# Fitting a helical minibinder to an RNA methyltransferase

A phenylalanine near the N-terminus of the target is a meeting point for binder side chains: in the starting model, a valine, an arginine and another phenylalanine all lean against its ring. The target is a 23S rRNA (pseudouridine1915-N3)-methyltransferase from the DPANN group, possibly just one domain of it, and the binder is an 86-residue minibinder. Every structure and binding outcome here comes from a prediction model rather than an experiment.

Target sequence: MKVRVFCVGRLKEEFYREACAEYVKRLNRVEVIELRDSTPEGEAEEILKRLKDDFLVVLDETGEEKTSEGFAQFIGGRSGGITFVIGGPDGTSDKLKKRANLMMSMSKMTFPHELARLVLLEQVYRAQMINQNRKYHR

Starting binder: DEEIEELEEEKDLFLAVFVEFLADAGIDADELIEELQDDEASEAEVLELFEELAEDISEDQKDLIRIYIKVYRRFQEKLERLRAAA

The binder presents its first and fourth helices. Helix 1 runs from the target's Y16 and its M109–P112 loop, across L115, L118 and V119, to R126. Helix 4 follows the target's F15, A19, Y23 and R26. Each trial makes several substitutions in the running best and is compared with it.

## The F15–Y16 patch and the R26 flank

The first trial, E10I+R74V, is strongly disfavored by the calculation. In the starting binder, E10 hydrogen-bonds to the target's Y16 and touches P112, while R74 lies against the target's F15. Short, branched side chains may serve these sites poorly, but the variant has no reliable pose to examine. The starting design remains the running best.

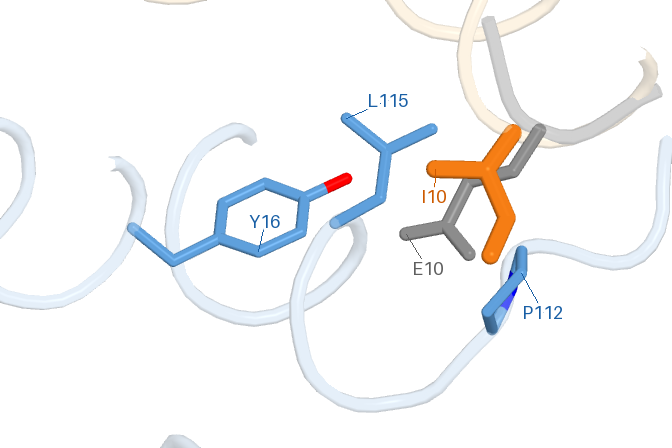
E10I near the target's Y16, P112 and L115, with the variant laid onto the earlier pose (old side chain gray, new one orange, target residues blue). Throughout, dashed lines are the polar contacts of just the one model drawn; the discussion ignores those that don't recur across predictions.

With L13M+Q61V+D63F, predicted affinity increases. Binder M13 keeps the leucine's contacts with the target's M109 and F111 and also reaches L115, while V61 settles against the target's Y136, which glutamine only grazed. At binder position 63, a salt bridge to R26 gives way to a ring lying against the target's E22, Y23, R26 and Y125. Broader nonpolar contact plausibly outweighs the lost charge pair, though no single substitution can take the credit. All three are carried forward.

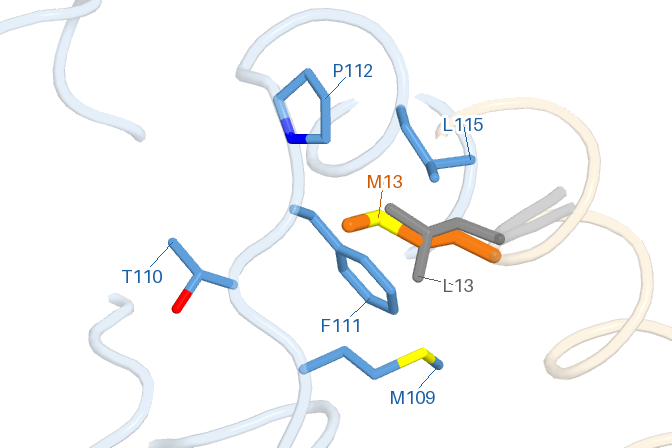
L13M beside the target's M109, F111, P112 and L115.

D24K+E48A+I67V is predicted to be neutral. Binder D24 has a salt bridge to the target's R126 and hydrogen bonds to S68 and Y136; lysine gives these up and puts a positive charge near R126. On helix 4, V67 keeps the target's A19 but loses E22 and Y23, and position 48 has no steady contact either way. The contacts do not explain why these losses cost so little, and the running best stands.

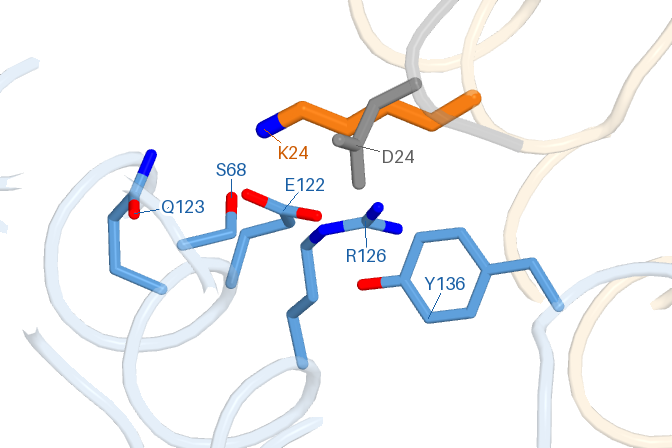
D24K near the target's S68, R126 and Y136, with the old binder laid onto the new pose.

## Helix 4 along F15 and Y23

For V17T+F63L+F75W, predicted affinity decreases sharply. Binder V17 sits against the target's F111 and V119, whereas threonine brings a hydroxyl to this greasy spot and makes only glancing contact. L63 loses the target's Y23 and Y125, and the bulkier W75 touches Y16 as well as F15. Thinner packing at 17 and 63 may contribute, but the effects cannot be separated.

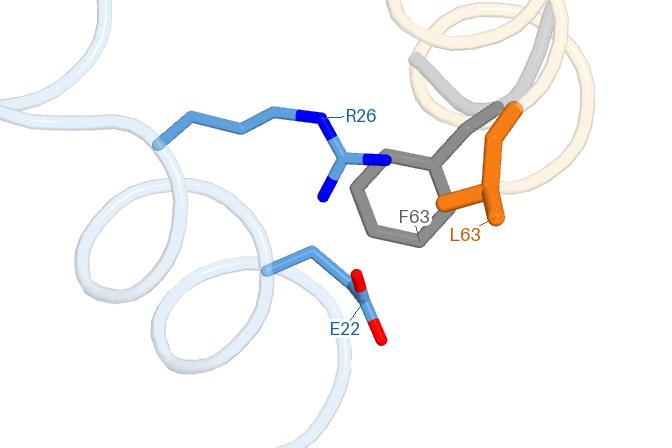
F63L beside the target's E22 and R26, with the old binder laid onto the new pose.

R74M+F75H is inferior by the score. Both new side chains still touch the target's F15, and H75 even adds a hydrogen bond to Y16. The contacts give no clear reason for the drop; perhaps a polar imidazole suits this aromatic patch less than a phenyl ring does.

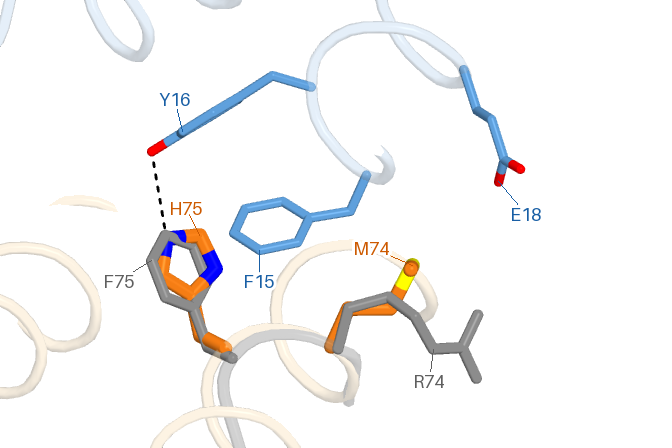
R74M and F75H near the target's F15, Y16 and E18.

The calculation favors L64T+R74Q. Binder L64 rests against the target's Y23 and Y125, while the smaller threonine hydrogen-bonds to Y23 and touches E122. Q74 keeps the contact with the target's F15, and the binder's Y68 gains one with L118. A small polar residue may fit well between tyrosine and glutamate, although R74Q could also contribute. This pair joins the running best.

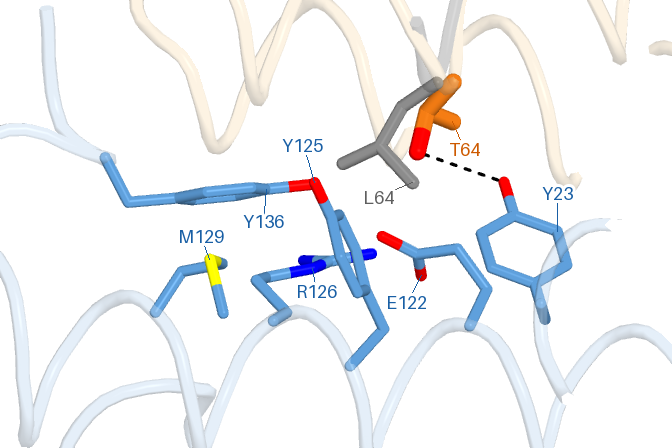
L64T among the target's Y23, E122, Y125 and Y136.

Next, F63Q+T64V+F75H is computed to be unfavorable. Binder Q63 hydrogen-bonds to the target's R26 but abandons E22, Y23 and Y125. V64, nearly the shape of threonine, touches more neighbors yet cannot hydrogen-bond to the target's Y23. H75 again bonds to the target's Y16, and again belongs to a lower-ranked variant.

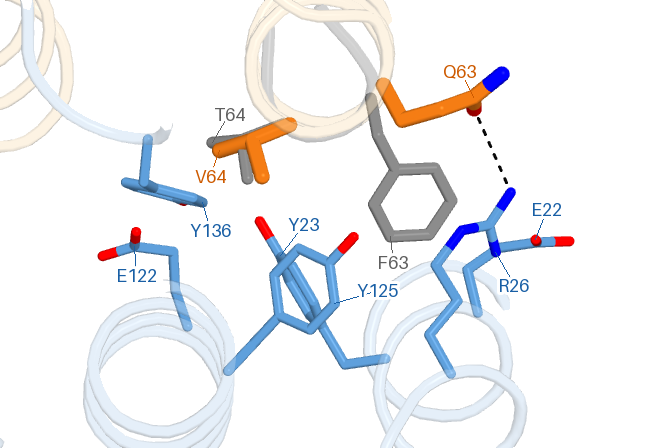
T64V and F63Q near the target's Y23, R26, E122 and Y125.

## The L118–R126 stretch and the binder's periphery

F21I+G26D+Y68I is predicted to be strongly deleterious. Binder F21 spans the target's E122, R126 and Y136, but isoleucine retains only E122. The binder's Y68 touches the target's L118 and E122, while I68 finds no steady partner. Losing the reach of both rings is a likely cause. Position 26 just brushes the target's R138 before and after, though replacing a loop glycine could also strain the binder.

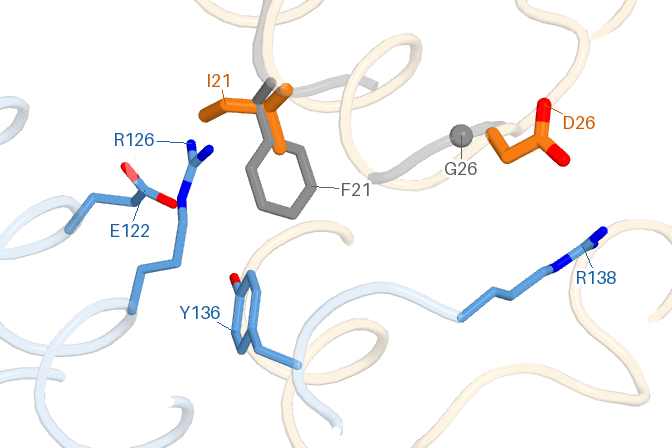
F21I and G26D near the target's E122, R126, Y136 and R138.

E2P+E51D leaves predicted affinity essentially unchanged. Neither binder position, in helices 1 and 3 respectively, contacts the target steadily before or after, which fits the result. The running best is retained.

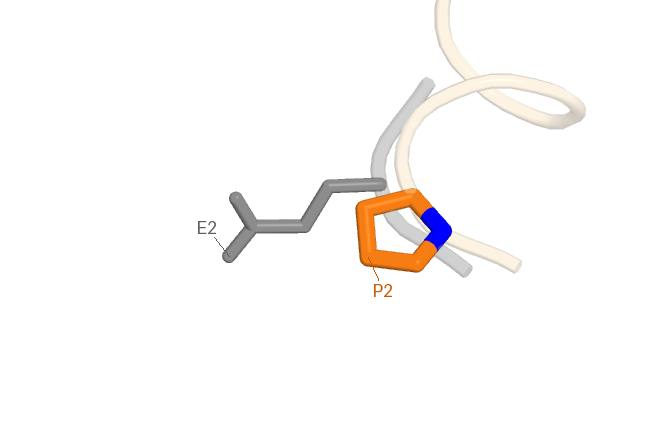
E2P, with no target residue close enough to be drawn.

M13F+G26N+Y68A is far inferior by the score. In the running best, binder M13 now touches only the target's M109; phenylalanine adds F111, P112 and L115, and N26 reaches H137. However, A68 leaves the target's L118 and E122 behind, and binder T64 loses its bond to Y23. This again suggests that the ring at 68 matters, with the caveat that both trials removing it also replace the binder's G26.

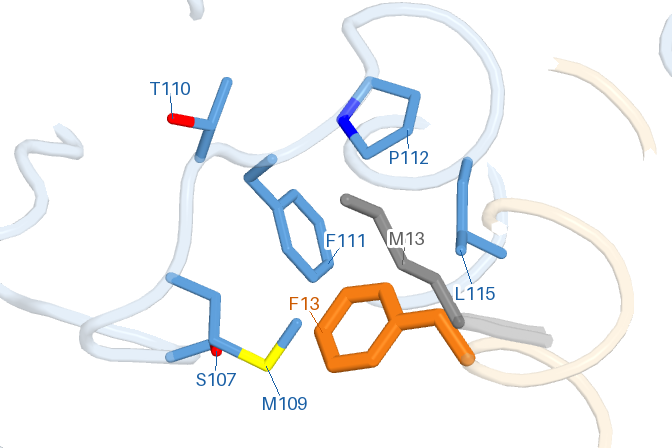
M13F beside the target's M109, F111, P112 and L115.

## Around the Y136 loop

D24K+V61D is computed to be neutral and is not kept. Binder K24 loses the aspartate's links to the target's S68 and R126. Meanwhile D61 trades contact with the target's Y136 for its own salt bridge to R126. That might compensate, but D24K is also tolerated earlier without it, so the bridge from position 24 looks dispensable.

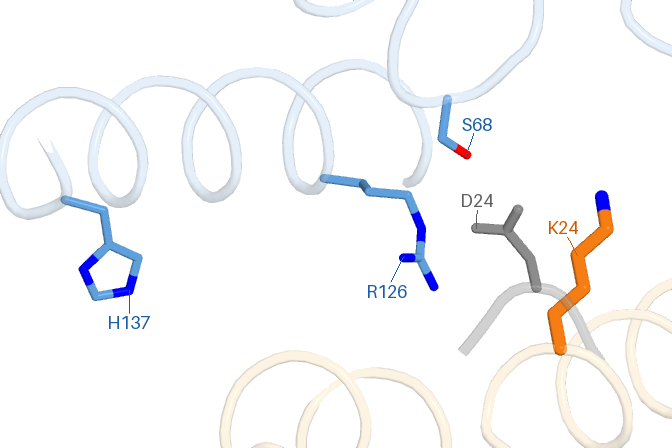
D24K near the target's S68, R126 and H137.

A25S+Q74N makes little difference to the score. Binder S25 gains a hydrogen bond to the backbone of the target's Y136, and N74 still touches F15. Other contacts shift both ways, with binder D60 gaining a salt bridge to the target's R26 and F21 slipping off R126. The changes may cancel, and neither substitution is carried forward.

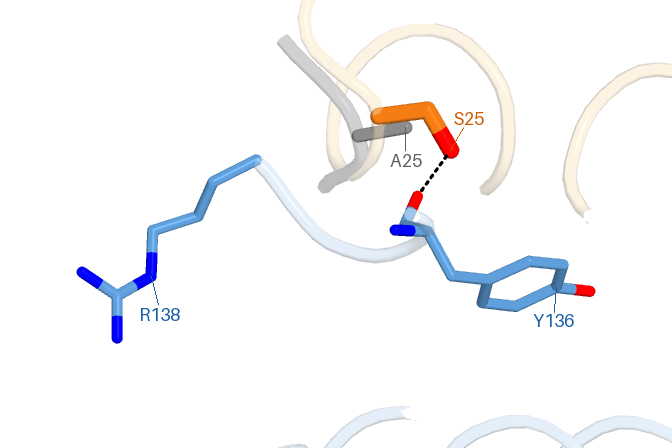
A25S beside the target's Y136 and R138.

Predicted affinity decreases with V61T+V71D. Binder T61 replaces side-chain packing against the target's Y136 with a hydrogen bond to its backbone. D71 still touches the target's F15, but now holds a carboxylate against a nonpolar ring. Since even aspartate is tolerated at 61 in an earlier trial, the cost of shielding a charge from water at 71 is the likelier explanation.

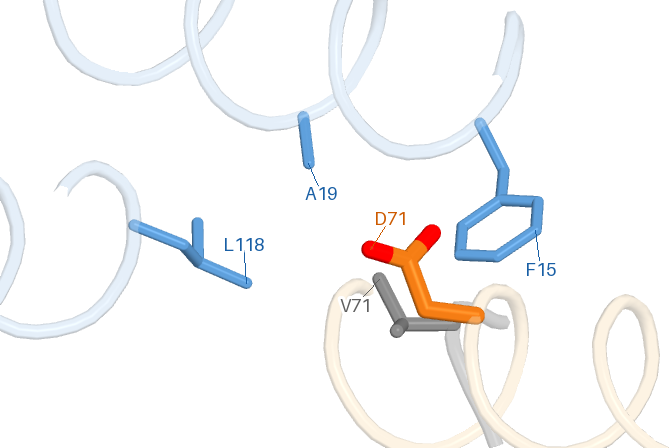
V71D near the target's F15, A19 and L118.

E10L+F21Y+D60E is disfavored by the calculation. Binder L10 keeps the target's P112 but loses the hydrogen bond to Y16. Y21 and E60 both lose contact with the target's Y136, and E60 also forfeits the aspartate's bond to Y125. These changes are chemically modest at 21 and 60, but the losses may add up.

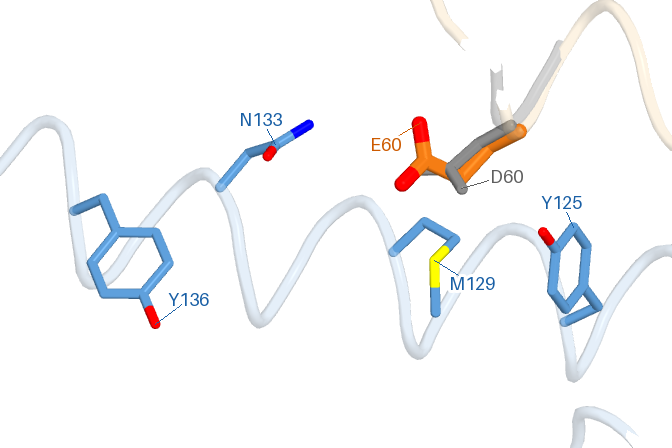
D60E beside the target's Y125, M129, N133 and Y136.

Paired differently, as D60E+F63V, the outcome is predicted to be neutral. Binder E60 loses the same contacts as before, which points toward E10L or F21Y in the preceding drop. V63 keeps the target's R26 and Y125 while losing E22 and Y23, so a ring at 63 is apparently not required. The running best is unchanged.

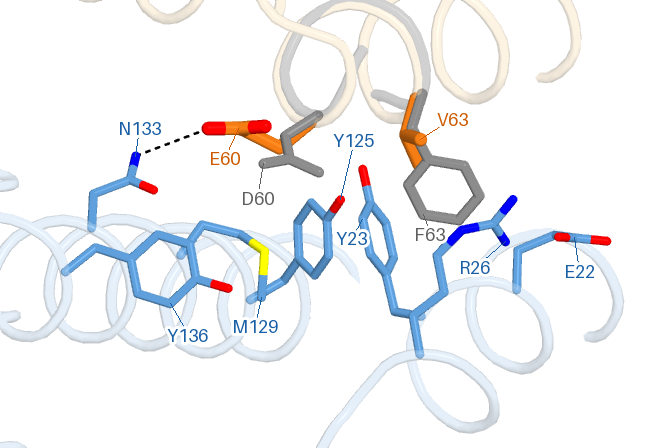
D60E and F63V near the target's Y23, R26, Y125 and M129.

## The P112 loop and the A19 face

E10H+F14Y+K70E is neither favored nor disfavored, and is set aside. Binder H10 loses the bond to the target's Y16 but also removes a negative charge from beside E114. Y14 preserves the phenylalanine's contacts with the target's L115 and L118, and position 70 has no steady partner. The Y16 bond therefore seems optional, and cannot by itself account for the earlier results with isoleucine and leucine at 10.

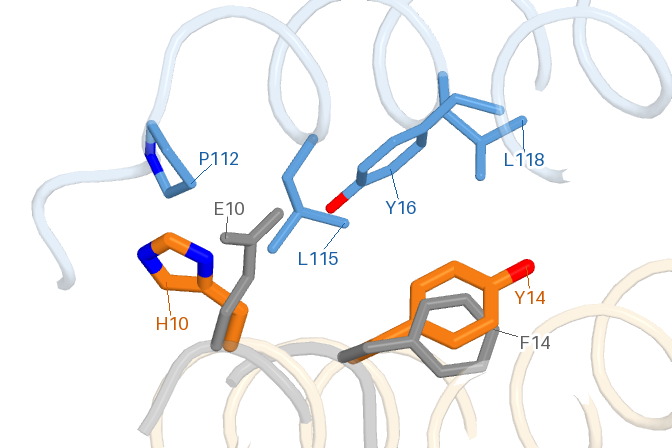
E10H and F14Y near the target's Y16, P112, L115 and L118.

M13T+F21Q+V71Y is computed to be highly unfavorable. Binder T13 shifts from the target's M109 to F111 and L115. Q21 replaces ring packing with hydrogen bonds to the target's E122 and R126, and Y71 extends beyond F15 to A19 and E18, bonding to the latter. Nearby, binder I67 loses the target's A19 and Y68 loses L118. The new bonds apparently fail to repay the disturbed packing.

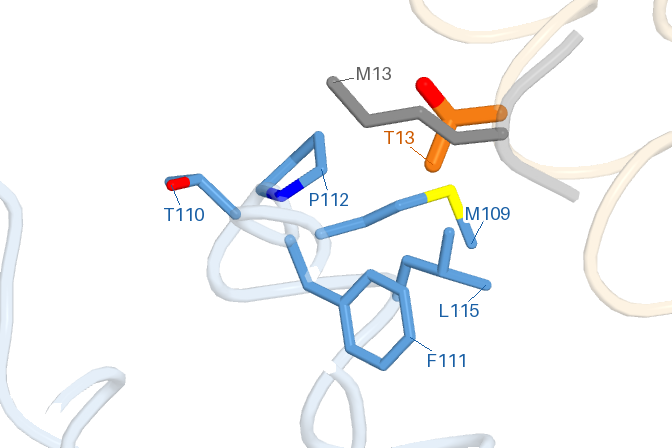
M13T beside the target's M109, F111, P112 and L115.

With I27V+I67V, predicted affinity holds about level. Binder position 27, in a loop, gives up only a faint contact with the target's R138. V67 again keeps the target's A19 while losing E22 and Y23, suggesting that isoleucine's extra carbon adds little. Neither substitution is kept.

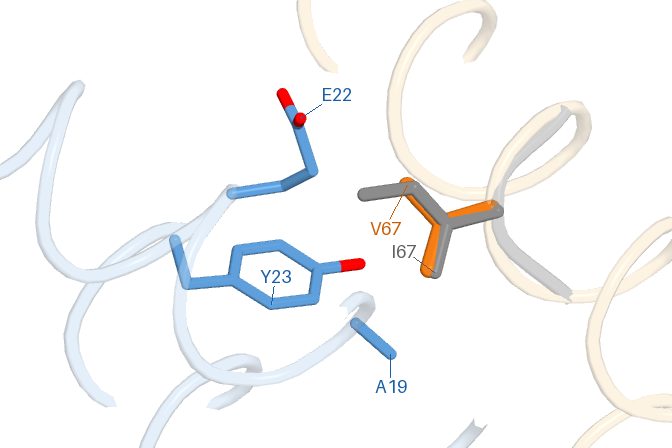
I67V beside the target's A19, E22 and Y23.

## What this target wants

The overall best design is the starting binder with L13M+Q61V+D63F+L64T+R74Q. It is superior to the start by the score, and its interface is predicted with confidence.

Final binder: DEEIEELEEEKDMFLAVFVEFLADAGIDADELIEELQDDEASEAEVLELFEELAEDISEDVKFTIRIYIKVYRQFQEKLERLRAAA

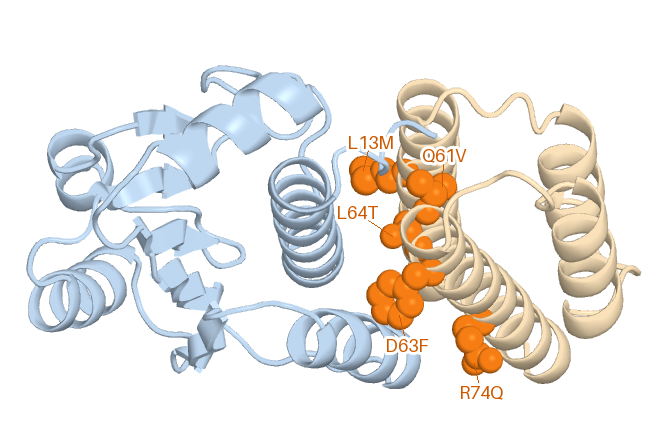
The final complex, with the target in pale blue, the binder in pale orange and the side chains that differ from the start as orange spheres.

Because substitutions come in groups, any preference at a single position is an inference. On helix 1, the predictions favor methionine at 13 by the target's M109, an aromatic ring at 14 over L115 and L118, and valine at 17 against F111 and V119. They also favor phenylalanine at 21 across the target's E122, R126 and Y136: every variant replacing it ranks lower.

On helix 4, they favor threonine at 64 by the target's Y23, tyrosine at 68 over L118 and E122, and valine at 71 with phenylalanine at 75 against F15. Glutamine or asparagine serves at 74. There is more latitude at binder positions 24, 60 and 61, and valine can stand in for F63 or I67.

The calculation tends to disfavor variants that remove the binder's rings at 21 or 68, replace its loop G26, put an aliphatic residue at 10, or bring charge or bulk to 71. Above all, the predictions favor keeping well-fitted nonpolar and aromatic packing over trading it for extra hydrogen bonds.